Redesigning a nanobody against an actinomycete 1,4-alpha-D-glucan glucanohydrolase

A phenylalanine in a loop is the landmark of this site, a large greasy ring with an aspartate a few residues along the chain. It belongs to 1,4-alpha-D-glucan glucanohydrolase from Actinomycetes, an alpha-amylase, the kind of enzyme that cuts starch; the chain used here may be only one domain. The binder is a nanobody. All structures and binding effects here are computed, not measured, and may be wrong.

Target sequence: MASVIANMVGFHNSVGGTSVTDWWDNGNDAIAFGRGDKGYLILNDEGSALSGRSFHTSLPAGVYCDVFHGDYSPGGCTGPTYTVDSSGWFRADVAPQDGLALHAGAKVS
Starting nanobody sequence: QVQLQESGGGLVQAGGSLRLSCAASGSISSDDAFGWYRQAPGKQREFVAISFPKHRMLAGSVKGRFTISRDNAKNTVYLQMNSLEPEDTAVYYCNVWTDDRRYWGQGTQVTVSA

Predicted structure:
């Protein structure tokens, strides 16, 4: 619980490059955060899914490939996609011991 | 630029162990995340493990059998694989997440025989 948050403090406070933005956690073993308009990462180390949860990002609106489970290539995504709305929000399910990652270079629209 | 080289793969009997290594060179930070993915023939690449400086997560299918660790002095990440099963047969890929991109190694083959 507190150990997950404490273990991520170094990452949260990292210097150089884009700073951490749009932090979220459930107070236990699930975290999410962005790198400004460059990316957003979710890690769910719980035994149960994050179901239908909305996440706020600084990503531009559009449709993104989930690069945790697939790749971006000409012609689209090999894995799931997620739509970030005009206010920076998207909804996702994240399985136990799994993750989700969006980044600016994997935007299909 | 970042270059990654995996090693330590091979053939092992079910129930056995292997330790994979991934040596990194180039412009990396101690705060960058390292990870392992694997890909079996005809399947999509799947997540195995990720290591941040003070946090790590294993995929559910390997939790309790695999361990990820990191030696920052050597810029090397390890995957200790115990209690191997035939279903663990795959090419294992190291990767590193920098600020805005992910770099991949060339992969190392792990084959687990019954």
């Amino acid at each position: 619980m507190a150990s997950v948050i404490a273990n991520m403090v170094g990452f949260h406070n990292s210097v150089g490059g884009t700073s951490v933005t749009d932090w979220w956690d459930n107070g236990n073993d699930a975290i999410a955060f962005g790198r400004g308009d460059k990316g957003y990462l979710i890690l769910n180390d719980e035994g149960s899914a994050l179901s239908g949860r909305s996440f706020h990002t600084s990503l531009p609106a559009g449709v993104y490939c989930d690069v945790f489970h697939g790749d971006y290539s000409p012609g689209g995504c090999t894995g799931p996609t997620y739509t970030v709305d005009s206010s920076g929000w998207f909804r996702a399910d994240v399985a136990p011991q799994d993750g989700l990652a969006l980044h600016a270079g994997a935007k299909v629209s | 630029q970042v270059q990654l080289q995996e090693s330590g793969g091979g053939l092992v009997q079910a129930g056995g162990s292997l330790r994979l290594s991934c040596a990194a060179s180039g412009s990396i930070s101690s705060d960058d995340a390292f990870g392992w993915y694997r890909q079996a023939p005809g399947k999509q690449r799947e997540f195995v493990a990720i290591s941040f400086p003070k946090h790590r997560m294993l995929a559910g299918s390997v939790k309790g059998r695999f361990t990820i660790s990191r030696d920052n002095a050597k810029n090397t990440v390890y995957l200790q694989m115990n209690s191997l099963e035939p279903e663990d047969t795959a090419v294992y890929y190291c990767n590193v997440w920098t600020d805005d991109r992910r770099y991949w190694g060339q992969g190392t083959q792990v084959t687990v025989s019954a």

Numbering simply counts along each chain, so it won't match standard antibody schemes. The landmark is the target's F68, and the aspartate is D71. In the starting model, binder framework residues Y37 and F47 pack on F68, Y37 also hydrogen-bonds to its backbone, and R45 forms a salt bridge with D71. Beside this loop, target strands offer a greasy patch (I31, F33, L41, L43) edged by charged R35, K38 and D45, with F11 on a nearby helix. CDR2 covers the patch, while CDR3 lies near V67, A101 and H103. Each variant below is compared with the parent, the best design so far.

1. The first variant carries H55->F in CDR2 and W97->F in CDR3. In the parent, H55 only grazes the target's N7 and D45, while W97 packs on V67 and A101. The pair is predicted to be harmless, with no real change, and the parent stays. F55 now packs on V4, M8 and L43, but F97 touches V67 and A101 only lightly. Contact gained at one position may be offsetting contact lost at the other.

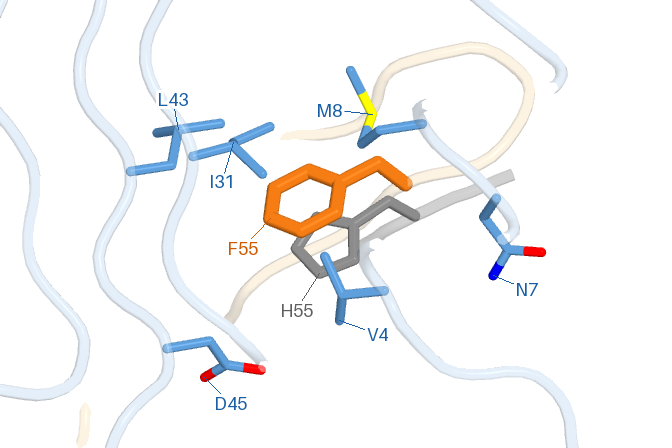
Close-up of H55->F near target residues M8, I31 and L43, with the old side chain in gray, the new one in orange and the target in blue. Throughout, dashed lines are the polar contacts of just the one model drawn; a bond that most other predictions lack is treated as absent in the text.

2. Next come K54->R and M57->L in CDR2, with D100->G in CDR3. K54 has no steady contact, M57 packs on the target's L43, D45, Q97 and D98, and D100 lies lightly against K38. This variant is expected to be a much weaker binder, so the parent stays. The model doesn't settle on a way for it to bind, so there are no new contacts to read. Leucine is greasy like methionine but shorter, and may cover less here, though any of the three swaps could be responsible.

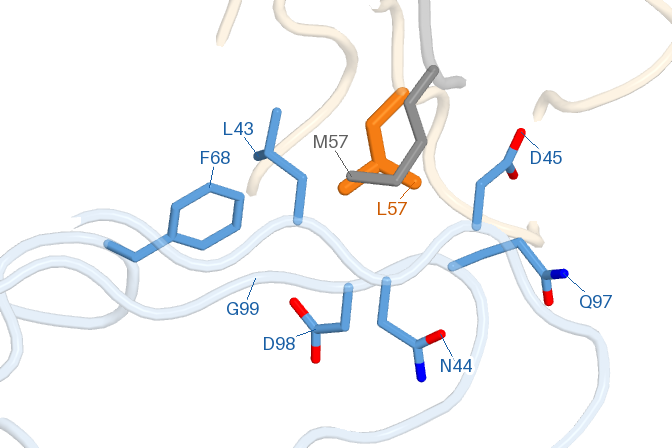
Close-up of M57->L beside target residues L43, D45, Q97 and D98.

3. This variant combines D31->E in CDR1 with F52->L and K54->R in CDR2. D31 brushes S14, F52 packs on F11, F33, L41 and L43, and K54 still has no steady partner. Together the swaps are expected to enhance affinity by a large margin, and all three are carried forward. The backbone of E31 now hydrogen-bonds to R35, L52 keeps F33 and L43, and R54 packs on F11. Unchanged H55 also gains packing on I31. Arginine's longer side chain may help it reach F11, but the gain belongs to the set.

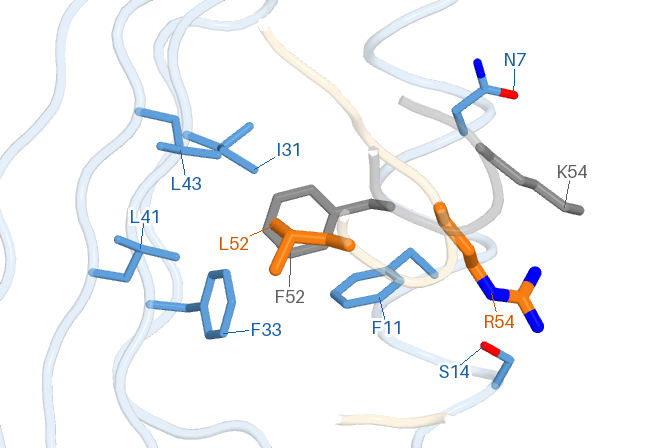
Close-up of F52->L and K54->R near target residues F11, F33 and L43.

4. Here A59->Y in CDR2 joins D99->W in CDR3. In the new parent, A59 lightly touches Q97 and D99 lightly touches K38. The variant is predicted to be very harmful, and the parent stays. Again no dependable binding arrangement emerges. Both swaps put a bulky ring where a small side chain sat, so crowding is a fair guess, but the model can't say which ring matters.

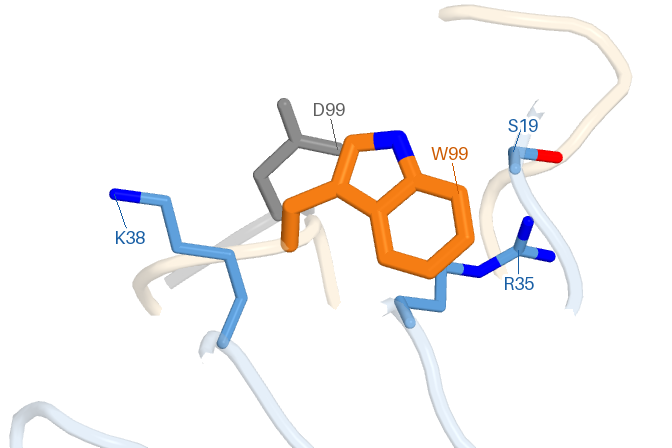
Close-up of D99->W, laid onto the earlier design's pose, near target residues R35 and K38.

5. L52->F returns CDR2 to its starting residue, alongside D99->T in CDR3. L52 packs on F33 and L43; D99 still only skims K38. A much weaker binder is expected, and neither swap is kept. The predicted complex is too uncertain to show new contacts, so the contacts don't explain the loss or divide it between the two swaps.

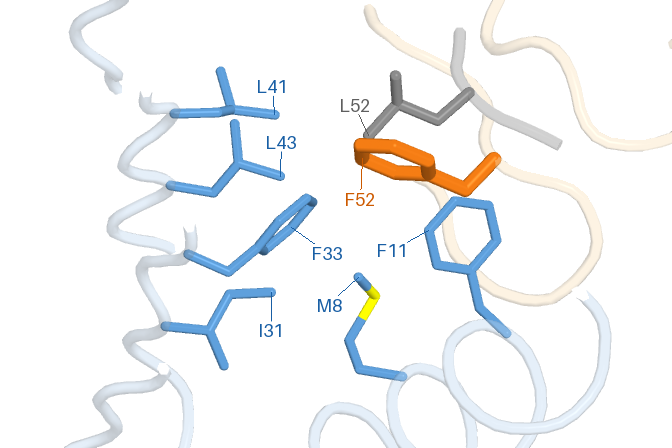
Close-up of L52->F near target residues F11, F33 and L43.

6. Three CDR3 swaps arrive together: W97->F, D99->T and R102->K. W97 packs on V67 and A101, D99 grazes K38, and R102 hydrogen-bonds to the backbone of V67. The trio is predicted to be helpful, and all of it goes into the new parent. F97 packs on V67, F68 and A101, while T99 packs on R35 and K38. K102 packs on V67, hydrogen-bonds to the backbones of V67 and G70, and forms a salt bridge with D71, replacing the one from R45; its own backbone also bonds to H103. Lysine's positive charge suits D71, a likely part of the gain.

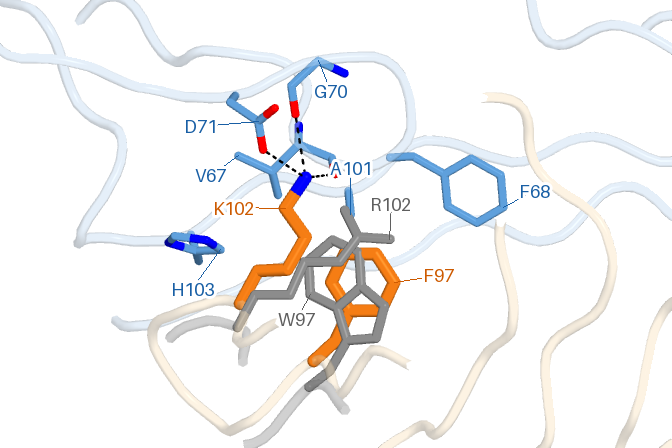
Close-up of W97->F and R102->K near target residues V67, F68, D71 and A101.

7. This variant has M57->S in CDR2 and F97->Y and D100->Y in CDR3. M57 packs on L43, N44, D45, Q97 and D98; F97 covers V67, F68 and A101; D100 packs on K38 and makes a backbone hydrogen bond to H103. Affinity is expected to fall sharply, and the parent is unchanged. No trustworthy pose is found. Serine is too short to replace methionine's broad packing, which may contribute, but the two tyrosines can't be cleared.

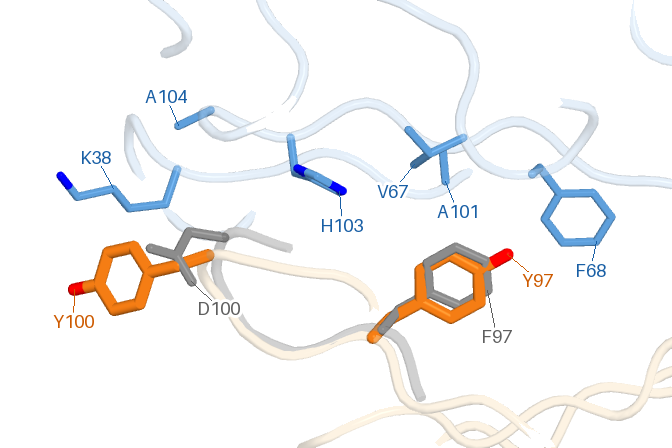
Close-up of F97->Y and D100->Y, laid onto the earlier design's pose, near target residues K38, V67, F68 and H103.

8. All three swaps now fall in CDR2: H55->I, M57->K and L58->M. H55 packs on I31, M57 spans the same five residues as before, and L58 lightly touches Q97. The variant is predicted to be very harmful, so nothing is carried forward. Its binding mode is unresolved. A lysine near D45 and D98 might look attractive on charge alone, yet the prediction gives no sign of a benefit, and the contacts don't show why.

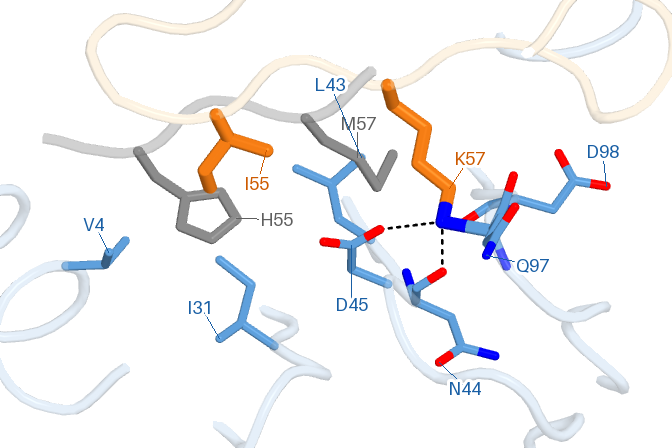
Close-up of M57->K and H55->I near target residues I31, L43, D45 and D98.

9. L52->F is tried again, now with F97->W and K102->L in CDR3. L52 packs on F33, L41 and L43, F97 on V67, F68 and A101, and K102 holds V67, G70, D71 and H103. This is expected to be a much weaker binder, and the parent stays. The nanobody shifts on the target. F52 packs on F11, F33 and L43, W97 on R35, G39, L41 and A101, and L102 on V67 and H103. Y37 loses its hydrogen bond to F68, H55 its packing on I31, and T99 its packing on R35. Those losses probably matter, but no single swap can be blamed.

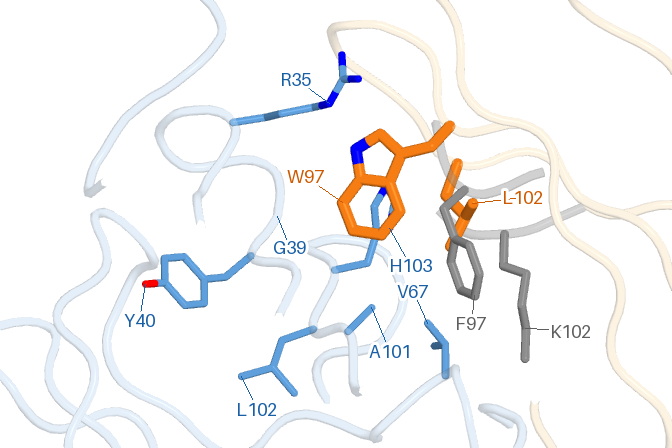
Close-up of F97->W and K102->L near target residues R35, V67, A101 and H103.

10. The swaps are E31->I in CDR1, R54->T in CDR2 and K102->E in CDR3. E31 makes a backbone hydrogen bond to R35, R54 packs on F11, and K102 has its network around V67 and D71. The set is predicted to be harmless, roughly level with the parent, which is kept. I31 and T54 find no steady contact, and E102 packs on V67 with its negative charge close to D71's. Elsewhere, R45 regains its salt bridge with D71, D32 packs on R35, and L52 reaches F11. R45's positive charge may compensate for the one lost at 102.

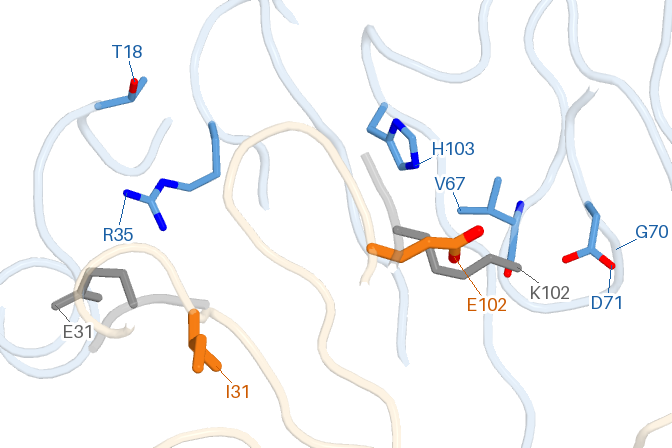
Close-up of K102->E and E31->I near target residues R35, V67 and D71.

11. H55->F returns, this time with R101->G in CDR3. H55 packs on I31, and R101 lightly touches H103. The variant is expected to be a stronger binder, and both swaps join the parent. F55 packs on D29, I31 and L43, while the backbones of G101 and T99 both hydrogen-bond to H103. L52 loses L41 and D100 loses K38. A nonpolar ring suits I31 and L43, which may explain part of the gain, although the glycine arrived with it.

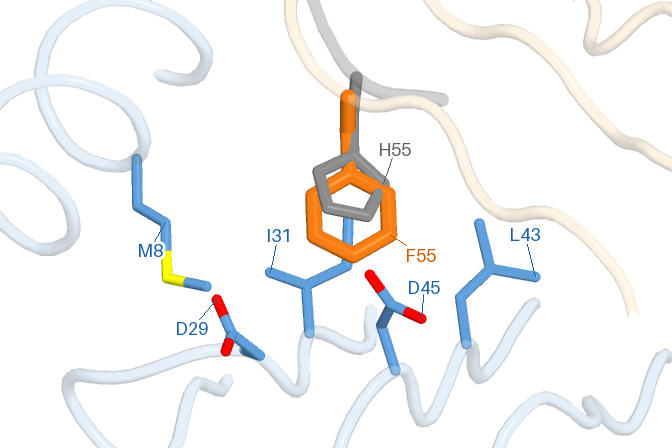
Close-up of H55->F near target residues D29, I31 and L43.

12. This variant has R54->V and F55->Y in CDR2, plus T99->S in CDR3. R54 packs on F11, F55 on D29, I31 and L43, and T99 on R35 and K38, with a backbone bond to H103. It is expected to be a weaker binder, and the parent stays. V54 packs on N7, M8 and F11. Y55 packs on V4, I31 and L43 and hydrogen-bonds to the backbones of D29, L43 and D45. E31 gains F11. S99 keeps only the backbone bond; lacking threonine's methyl group, it loses the packing on R35 and K38, one plausible cost.

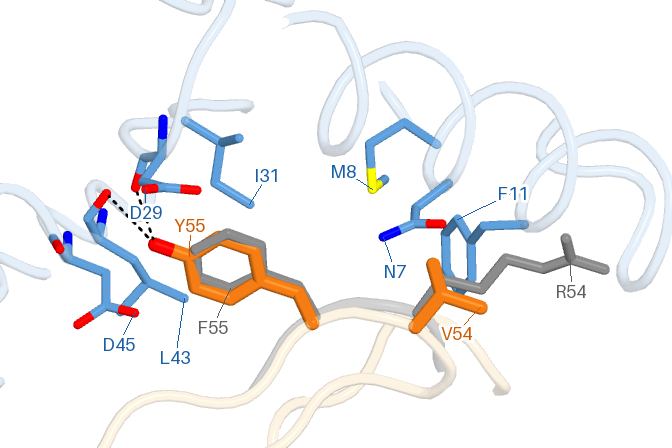
Close-up of F55->Y and R54->V near target residues F11, D29, I31 and L43.

13. L52->F appears beside T99->Q. L52 packs on F33; T99 packs on R35 and K38 and bonds through its backbone to H103. Affinity is expected to drop a great deal, and the parent remains. F52 packs on F11, L41 and L43, and Q99 retains only the backbone bond. F55 gains M8 but loses D29, W104 gains a hydrogen bond to D71, I50 loses L43, and R54 loses F11. The larger ring at 52 may be displacing its neighbors, though Q99 gives up packing too.

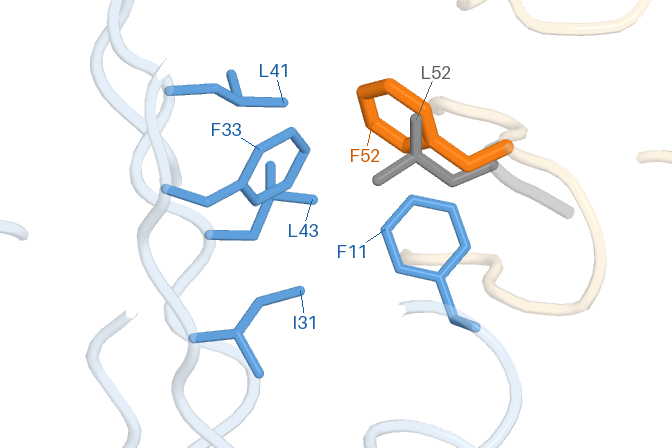
Close-up of L52->F near target residues F11, F33, L41 and L43.

14. Two CDR2 swaps follow, F55->V and A59->P. F55 packs on D29, I31 and L43, and A59 lightly touches Q97. The pair is predicted to be very harmful, and the parent stays. V55 packs only on M8, P59 still just brushes Q97, and the backbone of G60 gains a hydrogen bond to Q97. Valine is smaller than phenylalanine and probably can't cover the same patch, but proline's part is unknown.

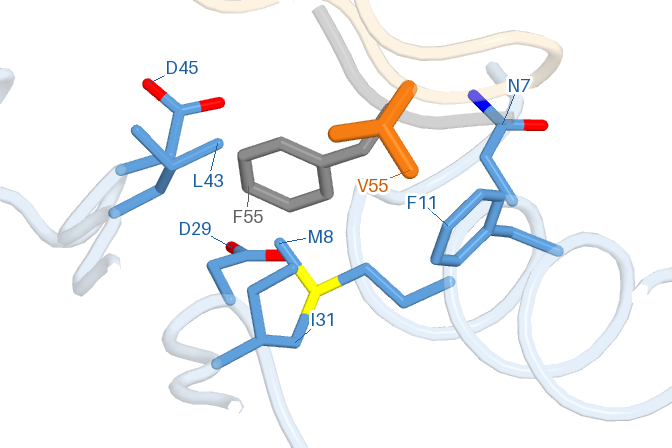
Close-up of F55->V near target residues M8, D29, I31 and L43.

15. L52->F now comes with G101->N. L52 packs on F33, and the backbone of G101 hydrogen-bonds to H103. A weaker binder is expected, so neither swap is adopted. F52 packs on F11, I31 and F33, N101 only skims H103, and D100 regains K38. In exchange, D32 loses its salt bridge with R35, R54 its packing on F11, and T99 its backbone bond to H103. Extra ring contact seems not to repay those losses.

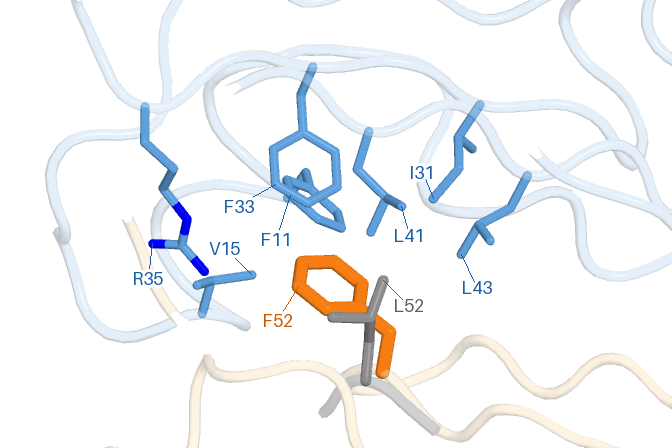
Close-up of L52->F near target residues F11, I31, F33 and R35.

16. The swaps are M57->Q and A59->Q in CDR2 and G101->H in CDR3. M57 packs on L43, N44, D45, Q97 and D98, A59 grazes Q97, and G101 has its backbone bond to H103. The variant is expected to reduce affinity strongly, and the parent stands. Q57 hydrogen-bonds to the backbones of N44 and D98 and packs on D45 and Q97, but loses L43. Q59 and H101 make only light contact. D100 gains K38, while F55 loses D29 and T99 its bond to H103. Polar glutamine may suit greasy L43 less well than methionine does.

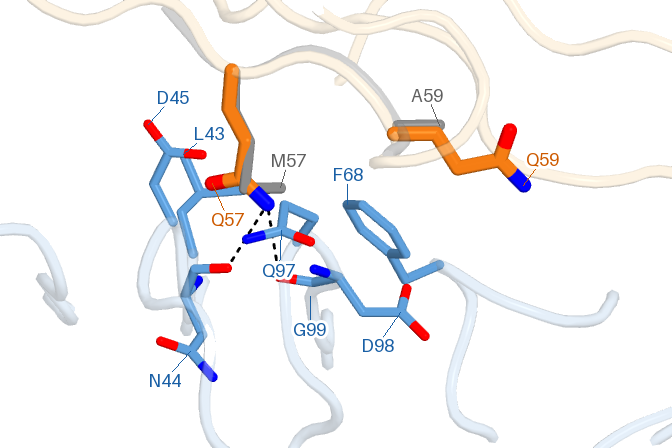
Close-up of M57->Q and A59->Q near target residues L43, N44, Q97 and D98.

The best design overall is therefore the parent set in paragraph 11, predicted to be a far stronger binder than the starting nanobody.

Final nanobody sequence: QVQLQESGGGLVQAGGSLRLSCAASGSISSEDAFGWYRQAPGKQREFVAISLPRFRMLAGSVKGRFTISRDNAKNTVYLQMNSLEPEDTAVYYCNVFTTDGKYWGQGTQVTVSA

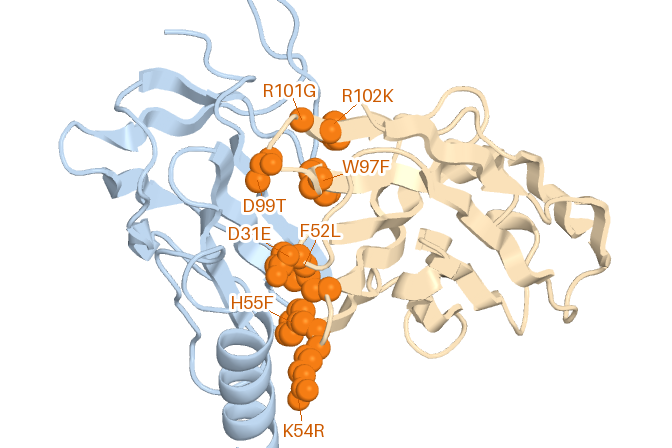
The whole final complex, with the target in pale blue, the binder in pale orange and the side chains that differ from the start as orange spheres.

What does this target want from a binder? Around F68, the predictions favor aromatic side chains: Y37 and F47, never varied here, and F97 beside V67 and A101. Tryptophan at 97 looks tolerable in one setting, but both W97 and Y97 also appear in failed combinations. Near D71, a positive charge is useful. K102 supplies it in the final design, and R45 can apparently step in. K63, also never varied, pairs with D45.

On the greasy patch, the predictions favor methionine at 57, where leucine, serine, lysine and glutamine all appear only in much weaker variants. They favor leucine at 52: returning to phenylalanine accompanies a loss every time, even when the ring gains contacts. Position 55 favors phenylalanine against I31 and L43, though its benefit depends on the surrounding design. R54 can pack on F11, but seems less critical.

In CDR3, threonine at 99 packs on R35 and K38, which serine and glutamine don't manage. Glycine at 101 accompanies backbone bonds to H103, and the bond from T99 disappears with asparagine or histidine there. The predictions also advise against enlarging A59, since tyrosine, proline and glutamine all sit in much weaker variants. Most swaps were tested in company, so these preferences are leads to test one at a time, not settled rules.